Engineer: The target is an XRE family transcriptional regulator from Sphingobacterium: MNEKHDKKTDINLKKLEDALKNIKARFQSNEIKHMKEIATPSFYVNGLYKAMSMGYNTFITRFEHPEELTLKDILKLADISNTDADLIFKIAIENAKKEHEKYDISHLTEK

The starting binder is a nanobody: DVQLQASGGGSVQAGGSLRLSCVASQNLPSDTHLGWYRQVPGSQRERVALIVDGIALYAGSVEGRFTISRDNAKNSIYLQMNNLKPEDSAVYYCRASYDGVYWGQGTQVTVSS

Here is the predicted structure of the unmutated complex.
């Protein structure tokens, strides 16, 4: 039984595959420093958020604020990009830690 | 646990076609990552095709020749392989990523020149 690929017809699959290969290569070479770099025009955002099974706004928000990414979101990115999930988790955790440090109120309690 | 049962491998001449099937023991959500991977001796298992939420992704070496599809009513995914080449010879595995990663047993595909 053949299924219609309605989401496929809305996506340039070649551009999506090229973007995912680039994402893999950049994580492997440690060139990605923040998850927000994935949600930029440098990568095929329109195809990518659909491949992540997310809405556009959710995709942008979670990648700009990686502390909001679920573990499942990261595993999905690892799967579609064929990337070692540990490489992606490393960056997302580093981003989340730095964002958490900005909300450190120890300076308020020391006064 | 999800069990996956793959079938459809065999021997064909170059230019021929095969259709691989993989049946899951239960229905899976539409955002489950379902795919076909292949492995030749001496190499790591490589992704051939992935389908998730209606979006199909392919390795560049098979694009235009292979088609992955999903039949939710039959809990099955398929890999239609057309215009087969000797370099497509490998053991093919289906994979589901749901609440864990599950692999089917391999099915051998051999393409003679």
């Amino acid at each position: 039984m053949n299924e219609k690929h309605d989401k496929k017809t809305d996506i340039n699959l070649k551009k999506l595959e090229d973007a995912l290969k680039n994402i893999k290569a950049r994580f492997q070479s440690n060139e990605i420093k923040h998850m927000k770099e994935i949600a930029t025009p440098s990568f095929y955002v329109n195809g990518l958020y659909k491949a992540m099974s997310m809405g556009y706004n959710t995709f942008i928000t979670r990648f700009e604020h990686p502390e909001e990414l679920t573990l499942k979101d990261i595993l999905k990115l690892a799967d579609i990009s064929n990337t070692d999930a540990d490489l992606i988790f490393k960056i997302a955790i580093e981003n989340a830690k730095k964002e958490h440090e900005k909300y450190d109120i120890s300076h308020l309690t020391e006064k | 646990d999800v069990q996956l049962q793959a079938s459809g491998g065999g021997s064909v001449q170059a230019g021929g076609s095969l259709r691989l099937s993989c049946v899951a023991s239960q229905n899976l959500p539409s955002d489950t990552h379902l795919g076909w991977y292949r492995q030749v001796p001496g190499s790591q298992r490589e992704r051939v095709a992935l389908i998730v939420d209606g979006i199909a992704l392919y390795a560049g070496s098979v694009e235009g020749r292979f088609t992955i599809s999903r039949d939710n009513a039959k809990n099955s995914i398929y890999l239609q392989m057309n215009n087969l080449k000797p370099e497509d010879s490998a053991v093919y595995y289906c994979r589901a990523s749901y609440d864990g990663v599950y692999w089917g047993q391999g099915t051998q595909v051999t393409v003679s020149s």

Where does it sit?

Analyst: On a mostly helical site. The structures and outcomes here come from a model, so they are plausible predictions that no measurement has confirmed. Numbering is sequential along each chain, with no antibody scheme.

The target's Asp79 forms a salt bridge with Arg95 of the binder's CDR3 and hydrogen bonds with Ser97 of CDR3 and His33 of CDR1. His33 also rests against the target's Lys76, while framework Arg47 hydrogen-bonds to the target backbone at Asp79 and Ile80. In CDR2, Leu50 meets the target's Ile80, Ile55 meets its Ile11 and Ala51, and Leu57 lies across its Leu16, Glu17, Leu20 and Ile80. The binder's Asp53 hydrogen-bonds to the target's Ser53.

Engineer: Each round is compared with the incumbent, the best design so far. What does R95Y do?

Analyst: Predicted binding is much weaker. Arg95 pairs its positive charge with the target's Asp79, and with tyrosine the binder has no reliable placement. A neutral, rigid ring probably cannot replace that salt bridge. Arginine stays.

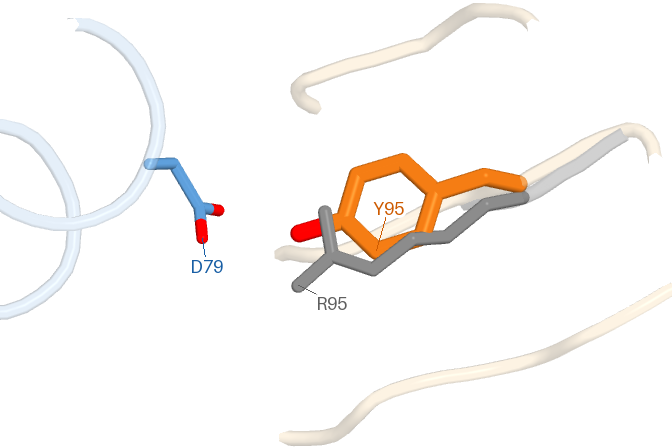
R95Y near the target's Asp79, with the variant laid onto the earlier pose, the old side chain gray, the new one orange and target residues blue. Throughout, dashed lines are the polar contacts of just the one model drawn; the description keeps to bonds found in a majority of the models.

Engineer: What about I55V in CDR2?

Analyst: The modelled interaction gets much weaker. Ile55 fits against the target's Ile11 and Ala51, whereas the valine variant cannot be placed with confidence. Valine is also hydrophobic and branched but is a carbon shorter, which suggests that reach matters here.

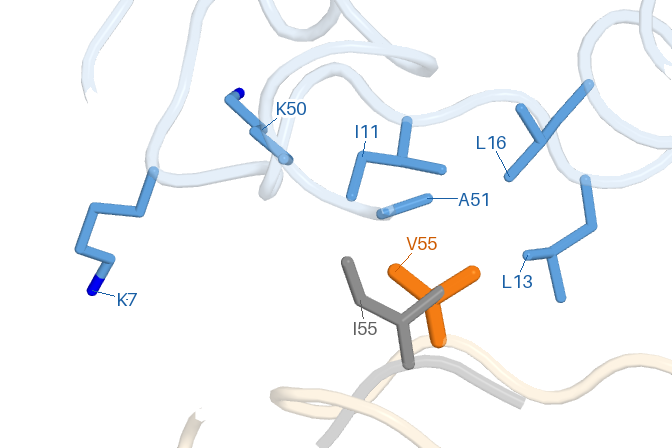
I55V with the target's Lys7, Ile11, Leu13, Leu16, Lys50 and Ala51.

Engineer: And G54T, next door?

Analyst: It is predicted to strengthen binding and joins the incumbent. Gly54 only grazes the target's Lys8, while threonine hydrogen-bonds to its Asp6. The binder's Asp53 meanwhile loses its bond to the target's Ser53. With one bond exchanged for another, the contacts do not clearly explain the gain; replacing flexible glycine may steady the loop.

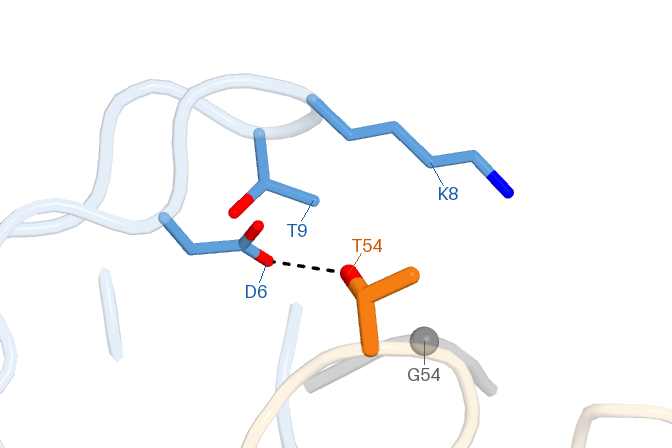
G54T beside the target's Asp6, Lys8 and Thr9.

Engineer: How does V52Q fare in the same loop?

Analyst: It is strongly disfavored by the calculation. Val52 makes only glancing contact with the target's Ala51, Ser53 and Ile80, yet glutamine leaves the binding arrangement uncertain. A longer, polar side chain may not fit, or valine may support the loop's shape.

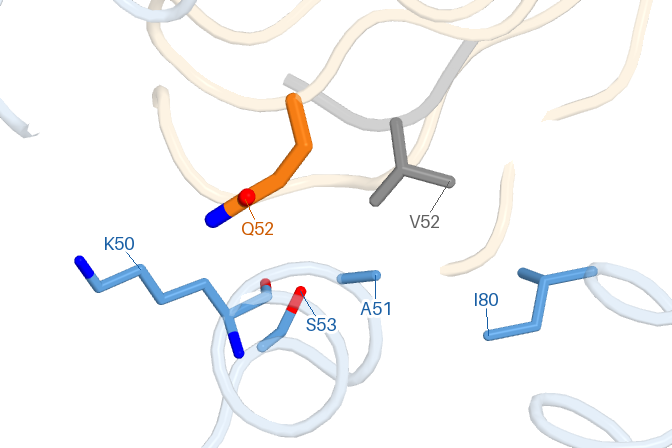
V52Q with the target's Lys50, Ala51, Ser53 and Ile80.

Engineer: What happens with T54S?

Analyst: Predicted affinity is about the same, so threonine stays. Its hydrogen bond to the target's Asp6 gives way to serine's faint contact with Asp6 and Thr9. That bond therefore seems to contribute little.

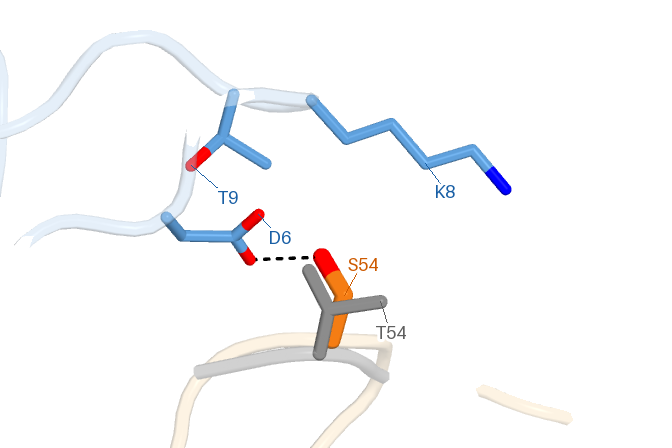
T54S near the target's Asp6, Lys8 and Thr9.

Engineer: And the CDR2 substitution L50V?

Analyst: Predicted affinity decreases sharply. In the incumbent, Leu50 presses against the target's Asp79 and Ile80; with valine, the model finds no dependable docking. The shorter side chain probably cannot reach that helix.

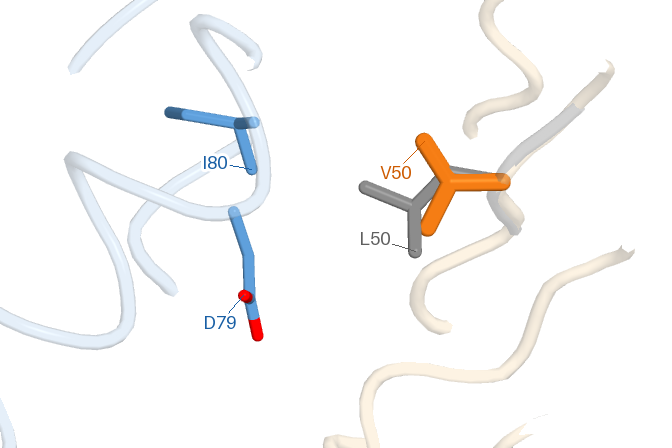
L50V, laid onto the earlier design's pose, beside the target's Asp79 and Ile80.

Engineer: What does H33Y do in CDR1?

Analyst: It is predicted to weaken binding greatly. His33 lies against the target's Lys76 and Asp79 and hydrogen-bonds to the latter, while the tyrosine variant has no trustworthy orientation. Tyrosine can hydrogen-bond too, but its larger ring puts the donor farther out, probably spoiling the fit.

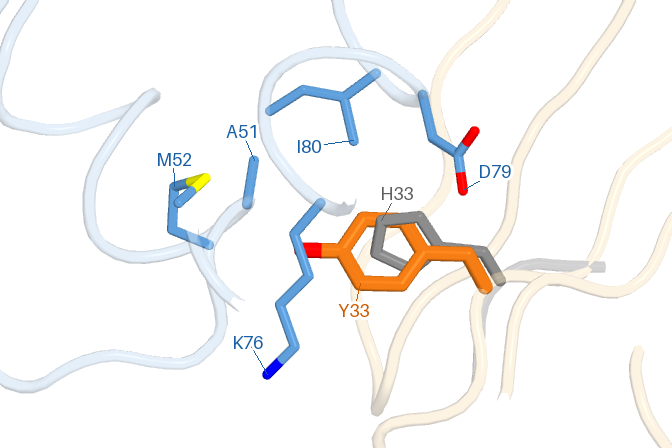
H33Y with the target's Ala51, Met52, Lys76, Asp79 and Ile80.

Engineer: How about Y58G in CDR2?

Analyst: The modelled interaction gets stronger, and Gly58 is carried forward with Thr54. Tyrosine and glycine both hydrogen-bond to the target's Glu17 through the backbone, so that bond needs no ring. The binder's Glu63 also stops sitting close to Glu17. Less repulsion between those negative charges could explain the gain.

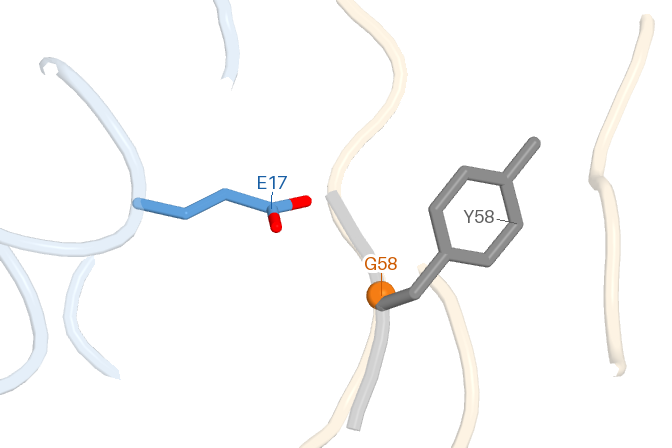
Y58G beside the target's Glu17.

Engineer: What does L50V do on this new incumbent?

Analyst: Predicted binding is again much weaker. Leucine's packing against the target's Asp79 and Ile80 disappears, and valine keeps no consistent contact. The binder's Leu57 gains contact with the target's Glu17, apparently without compensating. This supports the idea that position 50 needs leucine's length.

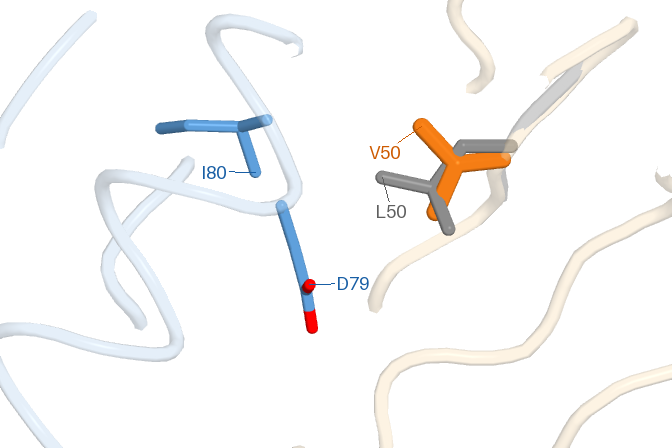
L50V with the target's Asp79 and Ile80.

Engineer: And S97W in CDR3?

Analyst: Predicted affinity increases, and Trp97 enters the incumbent. By this round Ser97 has no stable contact with the target, whereas tryptophan lies along its Lys72, Leu75, Lys76 and Asp79. A broad ring plausibly suits the leucine and the hydrocarbon stems of the lysines. The gain comes even though the binder's Leu50 loses contact with the target's Asp79, and Leu57 with the target's Ile80.

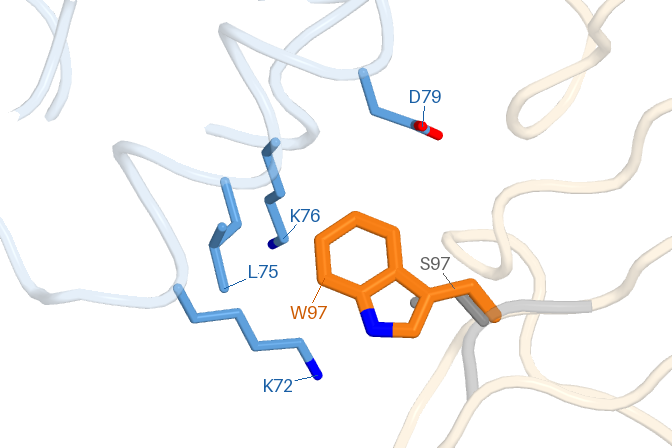
S97W with the target's Lys72, Leu75, Lys76 and Asp79.

Engineer: What about its neighbor, with Y98A?

Analyst: The modelled interaction is essentially unchanged, and Tyr98 stays. Alanine keeps the same backbone hydrogen bond to the target's Lys72, so the ring appears to add little.

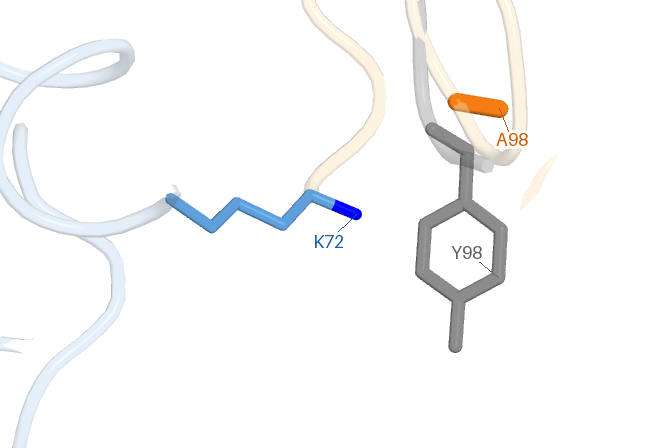
Y98A beside the target's Lys72.

Engineer: And D99G, further along CDR3?

Analyst: Predicted binding holds about level, so the substitution is not kept. Neither aspartate nor glycine has a lasting contact with the target. The binder's Tyr98 loses its backbone bond to the target's Lys72, which suggests that this bond is dispensable or its loss is offset.

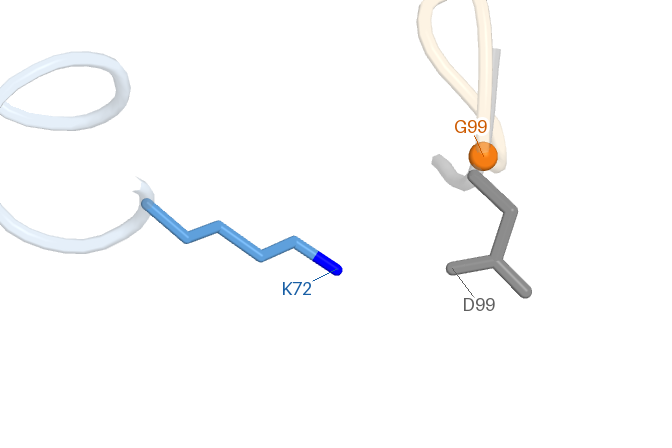
D99G with the target's Lys72.

Engineer: How does R95M fare?

Analyst: The calculation strongly disfavors it. Arginine's salt bridge to the target's Asp79 is removed, and the binder's position becomes uncertain. Methionine is long and flexible but uncharged, so a long side chain alone seems insufficient.

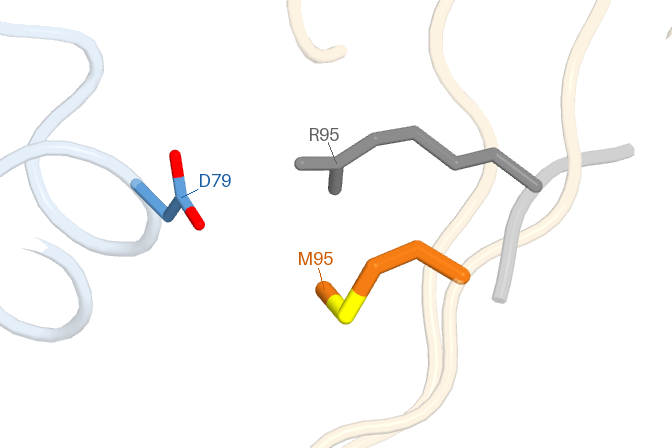
R95M near the target's Asp79.

Engineer: And R95H?

Analyst: Predicted affinity decreases steeply. Where arginine bridges to the target's Asp79, histidine makes no persistent contact, probably because it is shorter and mostly neutral. Elsewhere, the binder's Asp31 gains a salt bridge to the target's Lys76, and Arg47 loses the packing it has in the incumbent against the target's Asn82. The new charge pair does not appear to replace the old one.

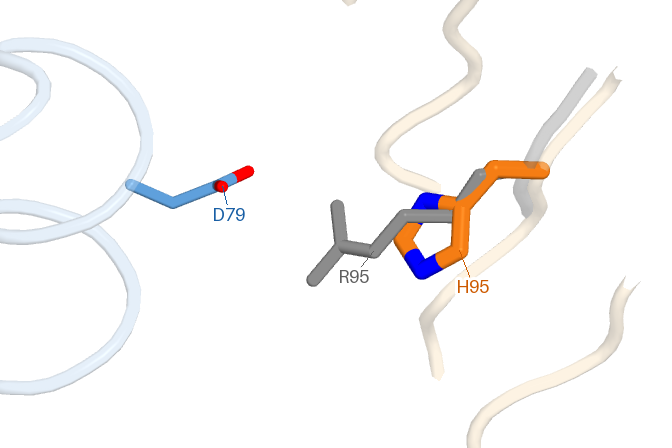
R95H beside the target's Asp79.

Engineer: What does T54S do with Gly58 and Trp97 present?

Analyst: Predicted binding is again about the same, and threonine remains. Thr54 now has no regular contact with the target, and neither does serine. The binder's Asp53 regains its hydrogen bond to the target's Ser53, with no evident benefit.

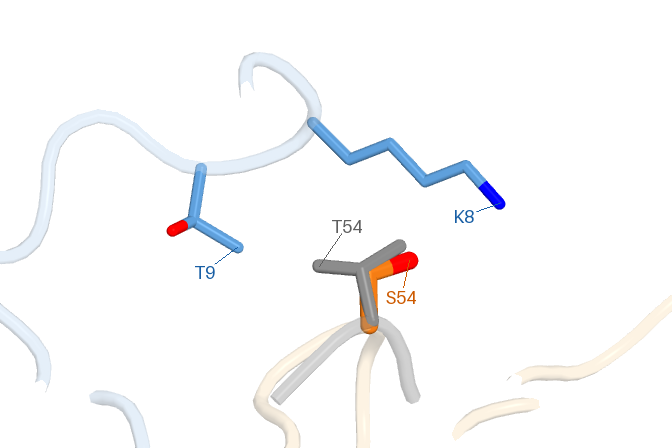
T54S with the target's Lys8 and Thr9.

Engineer: What about Y98K?

Analyst: The calculation neither favors nor disfavors it, so the incumbent stands. The backbone bond to the target's Lys72 persists. Two lysines might repel each other, but their charged tips can presumably stay apart.

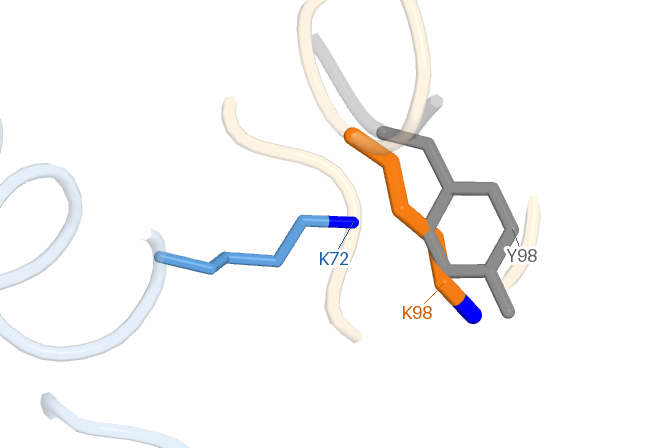
Y98K near the target's Lys72.

Engineer: And T54E?

Analyst: Predicted affinity hardly moves, and the substitution is not adopted. Threonine has no firm contact here, and glutamate only brushes the target's Lys8 and Thr9, forming no salt bridge. The bond from the binder's Asp53 to the target's Ser53 returns. Position 54 seems to tolerate varied polar side chains.

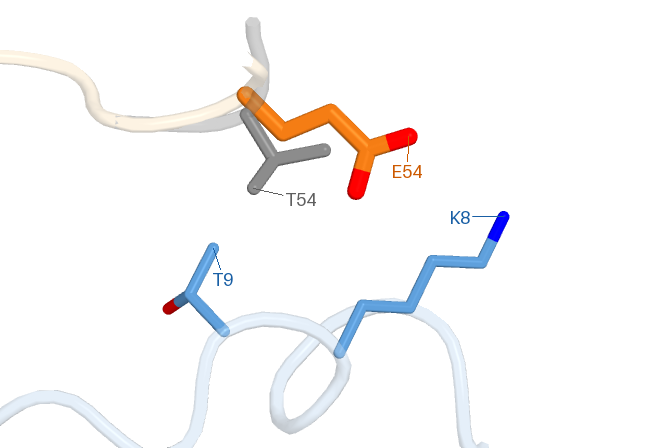
T54E beside the target's Lys8 and Thr9.

Engineer: What happens with Y98R?

Analyst: The modelled interaction stays about as strong, and tyrosine is retained. Arginine preserves the backbone bond to the target's Lys72, while the binder's Leu57 picks up contact with the target's Glu17 and Ile80 to no clear advantage. The side chain at position 98 again seems to matter little.

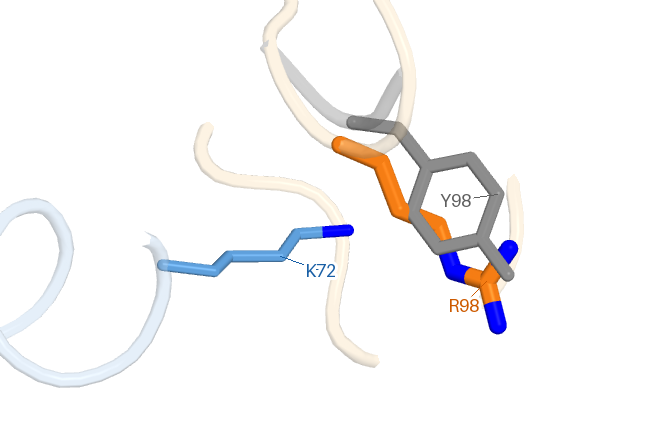
Y98R with the target's Lys72.

Engineer: Which design is best overall?

Analyst: The one carrying G54T, Y58G and S97W. Its predicted binding is much stronger than the starting design's, and its interface is modelled with confidence. Its sequence is: DVQLQASGGGSVQAGGSLRLSCVASQNLPSDTHLGWYRQVPGSQRERVALIVDTIALGAGSVEGRFTISRDNAKNSIYLQMNNLKPEDSAVYYCRAWYDGVYWGQGTQVTVSS

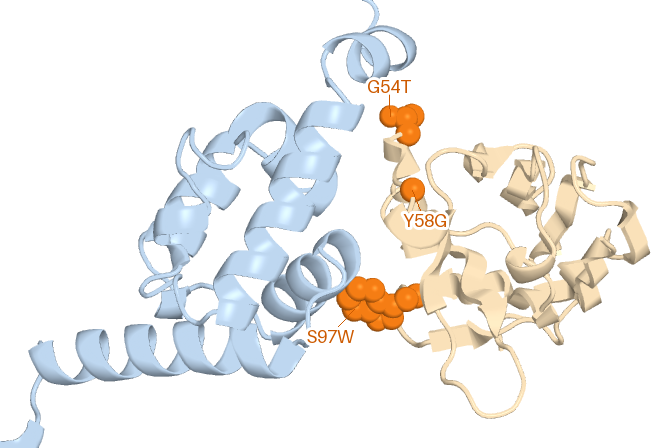
The whole final complex, with the target pale blue, the binder pale orange and the side chains that differ from the start as orange spheres.

Engineer: So what does this target want from a binder?

Analyst: The predictions favor a precise polar network around the target's Asp79, with hydrophobic packing alongside. On the binder, that means Arg95 for the salt bridge, His33 as a compact hydrogen-bonding ring, and Trp97 as a broad surface against the helix from the target's Lys72 to Asp79. They also favor aliphatic side chains with enough reach: Leu50 against the target's Ile80, and Ile55 against its Ile11, Lys50 and Ala51. The binder's Arg47 bonds to the target backbone and Leu57 covers the target's Leu16 and Leu20, although no substitution tests either.

Elsewhere on the binder, glycine is favored over tyrosine at 58, possibly because it helps keep Glu63 away from the target's Glu17. Threonine is favored over glycine at 54, where serine and glutamate do about as well. Position 98 bonds through the backbone and accepts small, aromatic or positive side chains, and 99 tolerates glycine.

The predictions argue against replacing Arg95 with neutral or weakly basic residues, shortening Leu50 or Ile55 to valine, and enlarging His33 to tyrosine. They also disfavor glutamine in place of Val52, even though that valine makes little contact with the target.